Nanobody recognition of a CMP/dCMP-type deaminase domain-containing protein from Phaseoleae

Target sequence: MEDAAASANAAEDRENKFLTMAIEEAYKAVESGHGRPFGAVIVRNDEILSSCHNMVVRNADPTAHAEITAIREACRKLNQVELADSEIYASCEPCPMCLSAIHFSKIKQKLR

Starting nanobody, numbered sequentially rather than by an antibody scheme: QVQLVESGGGSVQAGGSLRLSCAASGVIFSDYLVGWFRQAPGKQREFVAAISKGGDRTYYADSVKGRFTITRDNAKNTMYLQMDSLKPEDTAVYYCNAMLVRSYYDASFYWGQGTQVTVSS

The two are predicted to dock like this:
């Protein structure tokens, strides 16, 4: 019982760490002029595969949402088209376009 | 008109404590992710802490985790940052921030004017 509680607390602390990074990316998007305040972080085995934010303005690309940008960066880093055994943490609930991209990339969705 | 007003800054010795407050008008804080940033002279503004609109999630920069505690009182339309075990490197102007994202096209992002915190060694 104590081990289960400690494990739940450790899992919550881990999740908060990655959500915090996504929040920080959201602020960076606005302060840099790159886009709107949205951030996303993709993680596999506690390793950060990508940490990105909205680039809609910077890239002149209406699809350059934080989640899309993060998926593209992670796939490019791994030279792979799937992100199996990966999690995505976003500063805000993904839109339908981003949910579809998460699905096609095989990411486990961890965020509300 | 939205206004965020910080208070509670000041000077303390290393190891001391301060409690910052951010009072909002023109918005209802309960709809917002609210947080604190700080900027030391010659440095970029950096994230310190944030708290979800429901208060059920708190987020902290690694440099302050375990020492700072963010809370909110939605009835008073106010957010707080309890800063304990202060260090000289915590010296900065602290800014309150409120962010509301209802959808991709419905987002608001507001800053306060800042309050100075100085920690002497």
């Amino acid at each position: 019982m104590e081990d289960a509680a400690a494990s739940a607390n450790a899992a919550e602390d881990r999740e908060n760490k990655f959500l915090t990074m996504a929040i920080e990316e959201a602020y960076k998007a606005v302060e840099s002029g790159h886009g709107r305040p949205f951030g996303a972080v993709i993680v596999r085995n506690d390793e950060i595969l990508s940490s990105c934010h909205n680039m809609v303005v910077r890239n002149a690309d209406p699809t350059a949402h934080a989640e899309i940008t993060a998926i593209r960066e992670a796939c490019r880093k791994l030279n792979q088209v799937e992100l199996a055994d990966s999690e995505i943490y976003a500063s805000c609930e993904p839109c339908p376009m981003c949910l579809s991209a998460i699905h096609f990339s095989k990411i486990k969705q961890k965020l509300r | 008109q939205v206004q965020l007003v910080e208070s509670g800054g000041g000077s303390v010795q290393a190891g001391g404590s301060l409690r910052l407050s951010c009072a909002a008008s023109g918005v209802i804080f309960s709809d917002y992710l609210v947080g604190w940033f700080r900027q030391a002279p010659g440095k970029q503004r950096e994230f310190v802490a944030a708290i979800s609109k429901g208060g059920d999630r708190t987020y902290y920069a690694d440099s302050v985790k375990g020492r700072f505690t963010i809370t909110r009182d939605n009835a008073k339309n106010t957010m707080y940052l309890q800063m304990d075990s202060l260090k000289p490197e915590d010296t900065a102007v602290y800014y309150c921030n409120a962010m509301l994202v209802r959808s991709y096209y419905d987002a608001s992002f507001y800053w306060g004017q800042g309050t100075q915190v100085t920690v002497s060694s």

All structures and binding outcomes here are predictions from modeled interfaces, not measurements.

1. The first round makes the binder replacements R57→V, Y59→H and A107→L. Predicted affinity is much lower than for the starting design, which remains the baseline. There, CDR2 residue Y59 lies against target L19 and T20, R57 sits near the like-charged target R112, and CDR3 residue A107 meets target P37. The variant has no reliable pose, so any relief of charge repulsion may be outweighed by a more polar ring at 59.

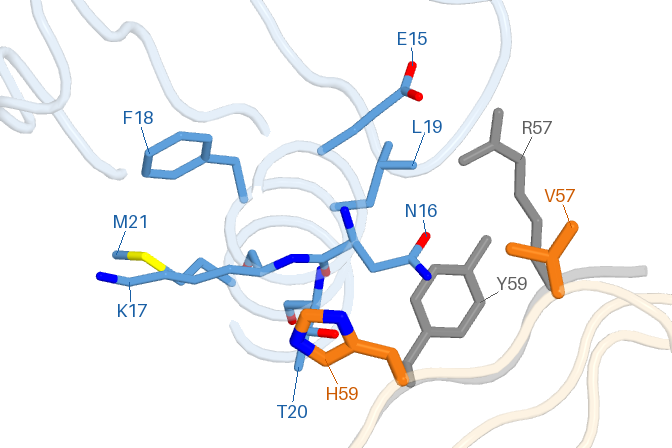
Y59→H and R57→V overlaid on the baseline pose near target L19 and T20, with old side chains gray, new ones orange and target residues blue. In every panel, a dashed line is a polar contact in that particular model; the text goes by what most predictions agree on, which may be fewer bonds.

2. With R57→H and F109→Q, predicted binding is sharply reduced. The baseline's F109, in CDR3, covers Y27 and V30 on a target helix. Polar glutamine is probably a poor partner for that hydrophobic patch, although the model cannot place the variant with confidence and either replacement could contribute.

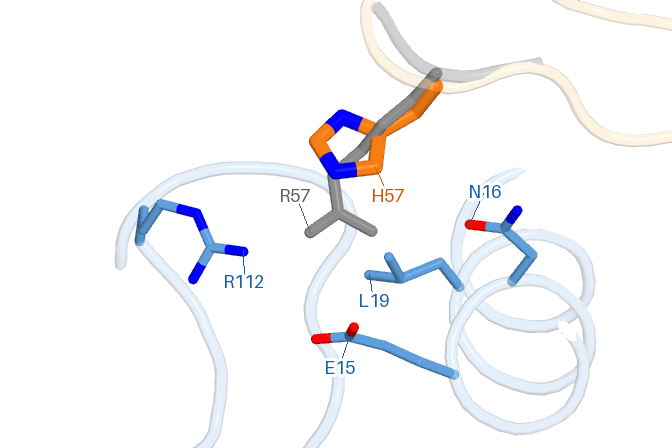
R57→H overlaid on the baseline pose near target L19 and R112.

3. The combination Y59→N, Y105→M and F109→W is predicted to destabilize the complex severely. Binder Y105 only grazes target R36, so the other positions are likelier causes. Asparagine offers little nonpolar surface to target L19, and tryptophan may be too bulky beside target Y27. No dependable pose is available to check either inference.

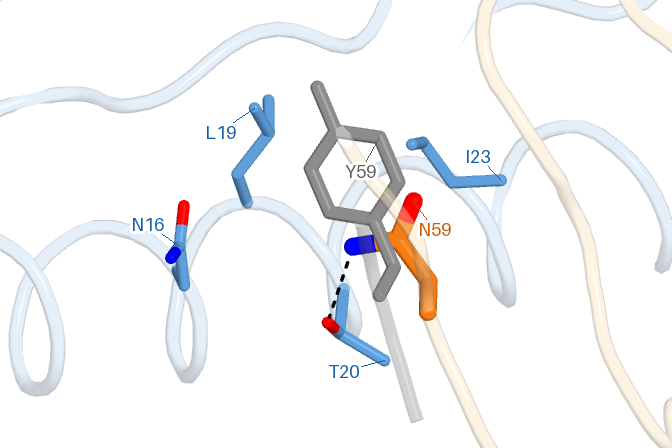
Y59→N beside target L19, T20 and I23.

4. For R57→F, Y59→F and A107→L, predicted affinity is lower. The loss is smaller than in round 1, which shares L107, suggesting that two phenylalanines suit the surface around target L19 and R112 better than valine and histidine do. Position 59 keeps its ring and gives up its hydroxyl, but the placement is too uncertain to show whether that matters.

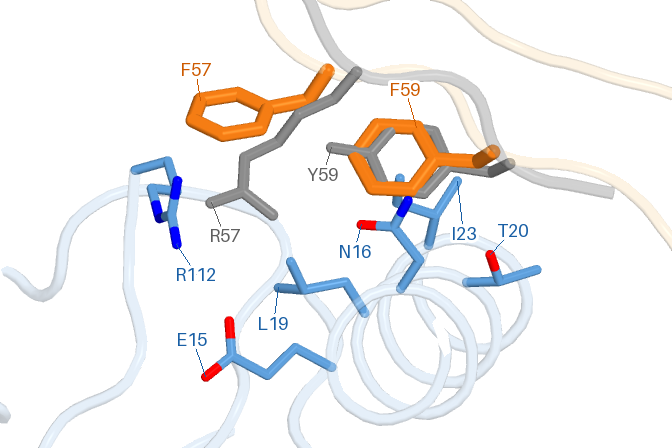
Y59→F and R57→F near target L19, T20 and R112.

5. Predicted binding after Y59→N, S103→M and Y104→Q is greatly reduced. In the baseline, CDR3 residue Y104 rests against target R36 and H65 and hydrogen-bonds to R36 through the backbone, while S103 just reaches target F38. Removing aromatic rings from two loops at once plausibly costs too much packing, and no clear binding geometry emerges.

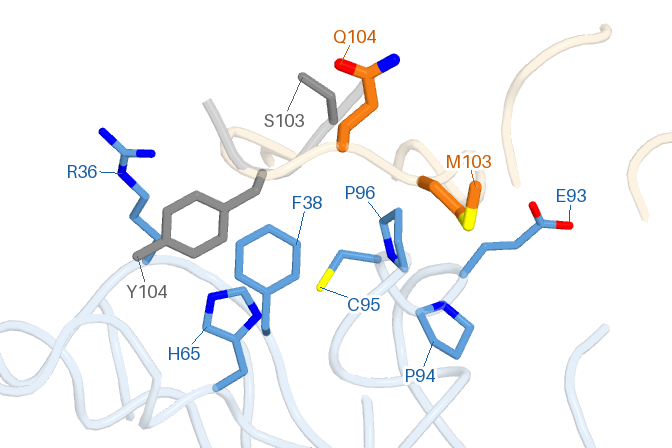
Y104→Q and S103→M near target R36, F38 and H65.

6. Together, R57→T, T58→R and D106→A are predicted to destabilize the complex. Binder T58 and D106 have only marginal contact with target N16 and R36, respectively. The round moves a positive charge along CDR2 and removes a negative one near R36, which may be unfavorable. With the pose unresolved, the contacts do not explain the loss.

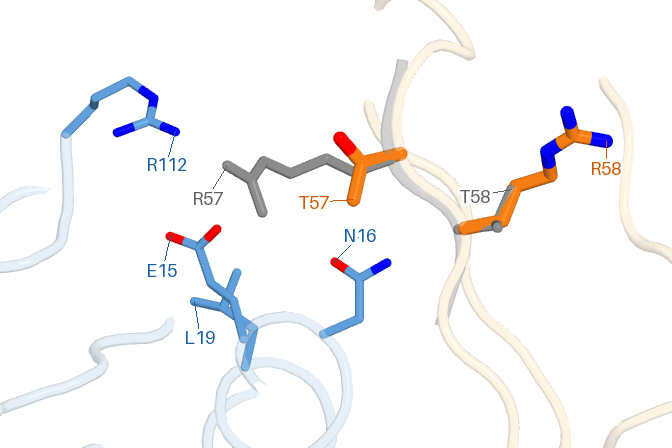
R57→T and T58→R overlaid on the baseline pose near target N16 and R112.

7. Under Y105→A and A107→L, predicted binding is essentially unchanged, and the baseline stays. Position 105 skims target R36 with or without its ring, while leucine at 107 keeps the contact with target P37 and extends to R36. This tolerance suggests that the losses in rounds 1 and 4 come from CDR2.

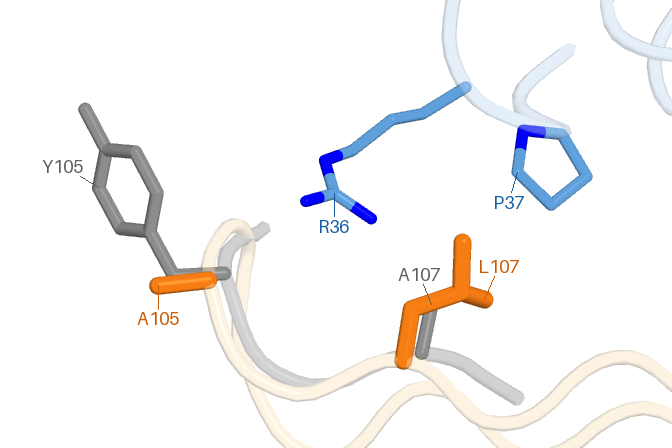
A107→L and Y105→A beside target R36 and P37.

8. The replacements Y104→F, Y105→F and F109→I leave predicted affinity about the same and are not kept. Binder F104 retains the backbone hydrogen bond to target R36 and lies against target F38, V56 and H65, so the hydroxyl appears dispensable. F105 stays peripheral. I109 holds target Y27 but loses V30, while binder K65 gains a salt bridge to target D13. These changes may roughly cancel.

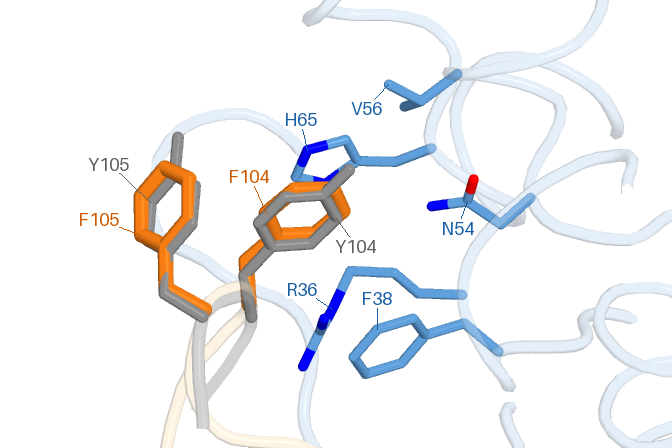
Y104→F and Y105→F near target R36, F38, V56 and H65.

9. With Y59→N, N97→V and F109→L, predicted affinity is far lower. Binder N97, at the base of CDR3, both touches and hydrogen-bonds to target Y27, and a valine side chain cannot make that bond. The variant's position is uncertain, but N59 has now appeared in three large losses, which casts suspicion on it too.

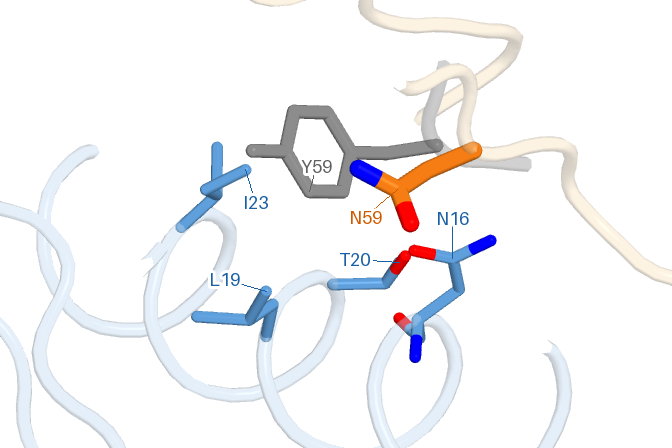
Y59→N with target N16, L19, T20 and I23.

10. Pairing R57→T with F109→W reduces predicted binding. Threonine removes the like charge near target R112 but also most of the side chain's reach, and tryptophan enlarges the ring that covers target Y27 and V30. Each has appeared in an earlier loss, and without a trustworthy pose their effects cannot be separated.

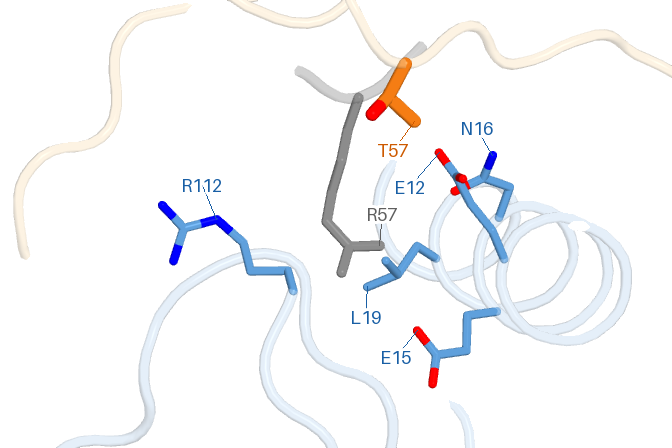
R57→T near target E15, L19 and R112.

11. The set N97→M, Y104→I and F109→I is predicted to destabilize the complex, and no convincing pose is found. Since I109 is tolerated in round 8, the likelier costs are the hydrogen bond from binder 97 to target Y27 and the flat ring at 104, which branched isoleucine may imitate poorly against target H65.

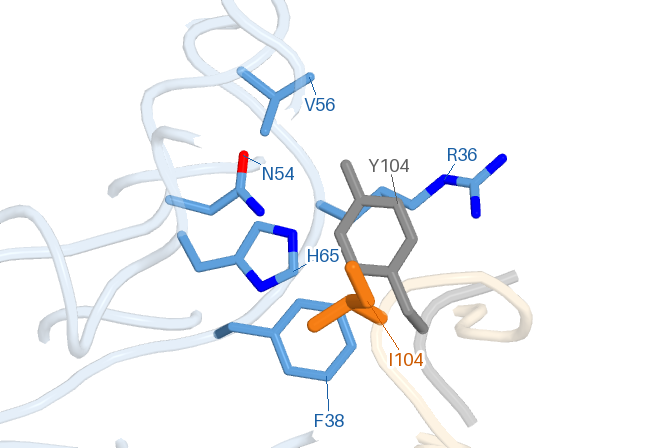
Y104→I near target R36, F38 and H65.

12. With S103→I and F109→L, predicted affinity is higher, and this design becomes the baseline. Binder L109 keeps target Y27 and V30 and also reaches E31, so a ring is not required here. I103 takes up a backbone hydrogen bond to target R36, while binder Y104 loses its own, along with its contact to target H65. Binder L33 and F47 gain target Y27 and I23, respectively, and the salt bridge from binder K65 to target D13 appears. A closer fit along the helix may explain the gain, which belongs to the pair of replacements.

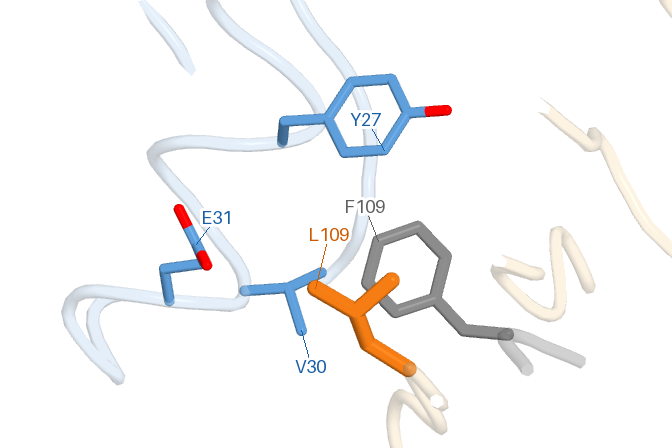
F109→L beside target Y27, V30 and E31.

13. After R57→Y and L109→M, predicted binding is strongly reduced. In the new baseline, binder R57 lies along target R112 and hydrogen-bonds to its backbone despite their like charges. Tyrosine gives up the guanidinium group, and flexible methionine may fit target Y27 and V30 less snugly than leucine. The model settles on no firm pose that could distinguish these possibilities.

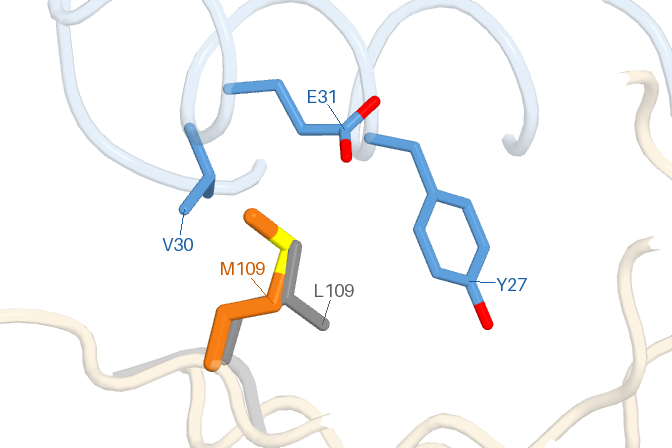
L109→M overlaid on the baseline pose near target Y27, V30 and E31.

14. The replacements V34→R, R57→Y and V101→M are predicted to stabilize the complex, and all three are carried forward. Binder Y57 rests against target R112 without charge repulsion, though the hydrogen bond is gone. M101 meets target F38 as valine did, and position 34, in CDR1, still only brushes target Y27. The pose shifts, and binder Y32 now contacts target F38 and C92 and hydrogen-bonds to the backbone of target P37. The K65 salt bridge is lost, as are the contacts of binder F47 with target I23 and binder A107 with target V30. The gain may come from this overall repositioning. The result also suggests that round 13 reflects M109 or the surrounding sequence more than Y57 itself.

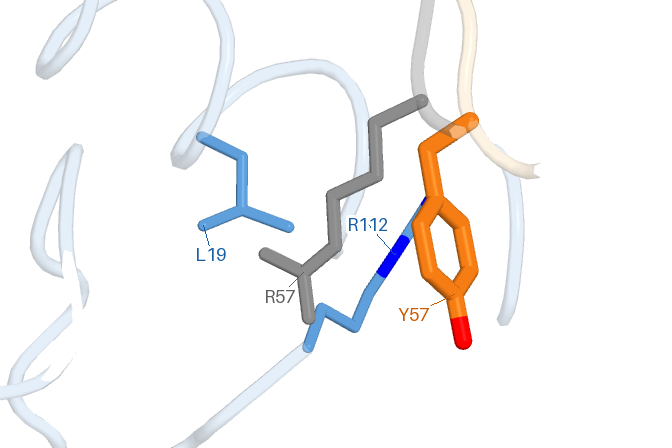
R57→Y beside target L19 and R112.

15. For G35→I, Y104→W and Y105→T, predicted affinity is much lower. In the shifted baseline, binder Y104 lies against target C95 and P96. The once peripheral Y105 now contacts target F38, P94 and C95 and hydrogen-bonds to the backbone of E93, P94 and C95. Threonine is probably too short for that role, while added bulk at 104, or at 35 near target Y27, could cause crowding. The variant cannot be placed reliably.

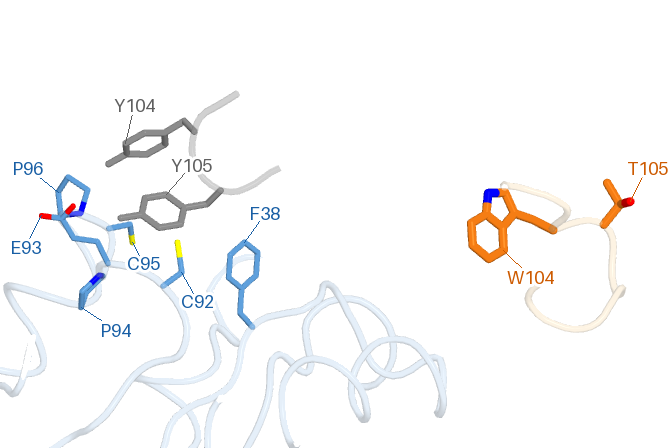
Y105→T and Y104→W overlaid on the baseline pose near target F38 and C92 to P96.

16. With Y57→S and M99→L, predicted binding is reduced and the baseline stands. Serine makes no lasting contact where tyrosine met target R112. In CDR3, leucine keeps target Y27 and P37 but trades A26 for V30. As the pose moves, binder Y32 leaves target F38 and C92 for P37, and binder F47 loses target Y27. A new salt bridge from binder R45 to target E31 and a contact from binder M101 to target R36 apparently do not compensate.

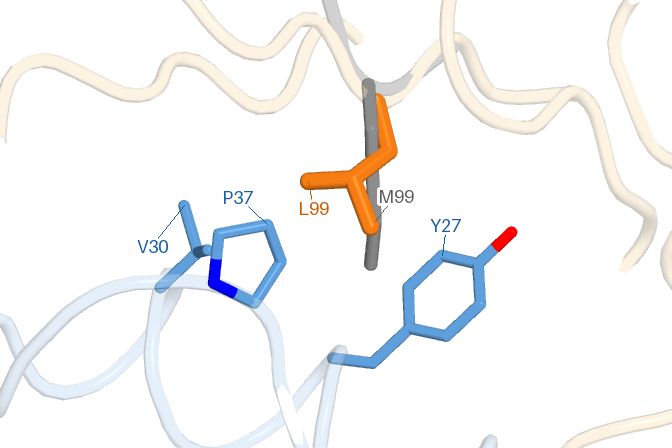
M99→L near target Y27, V30 and P37, with the earlier binder overlaid on the new pose.

The best design comes from round 14 and carries V34→R, R57→Y, V101→M, S103→I and F109→L. Its modeled interface is confident, and its predicted affinity is much higher than at the start.

Final nanobody: QVQLVESGGGSVQAGGSLRLSCAASGVIFSDYLRGWFRQAPGKQREFVAAISKGGDYTYYADSVKGRFTITRDNAKNTMYLQMDSLKPEDTAVYYCNAMLMRIYYDASLYWGQGTQVTVSS

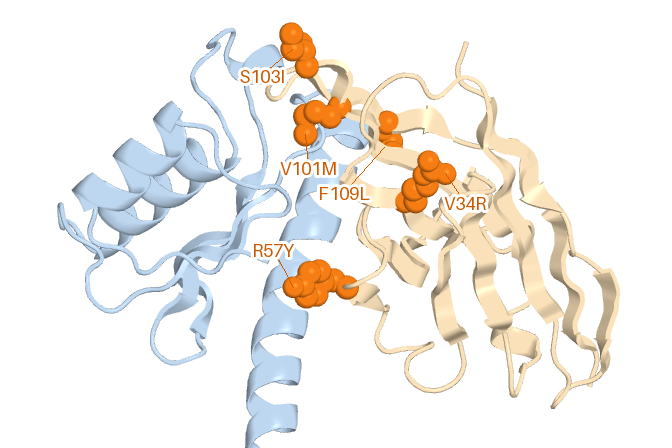
The final complex, with the target pale blue, the binder pale orange and side chains that differ from the start as orange spheres.

The predictions favor a largely hydrophobic cover for the target helix, centered on Y27. Binder F37, F47, M99 and L109 surround that tyrosine, N97 supplies a hydrogen bond, and L33 and Y59 continue the cover over target I23, T20 and L19. Near target R112, a large side chain at binder 57 is preferred, with uncharged tyrosine in the best design.

On the target's loops, the models favor binder tyrosines at 32, 104 and 105, which together engage P37, F38 and the stretch from S91 to P96 through ring contacts and hydrogen bonds. Binder M101 and A107 add nonpolar contact with target F38, and D106 forms a salt bridge with target R36.

The predictions argue against replacing binder Y59 or N97, small residues at 57, nonaromatic residues at 104, glutamine, tryptophan or methionine at 109, and shortening Y105 once it engages the target loop. Every round changes several residues, so these preferences are inferences from combinations and may depend on the pose.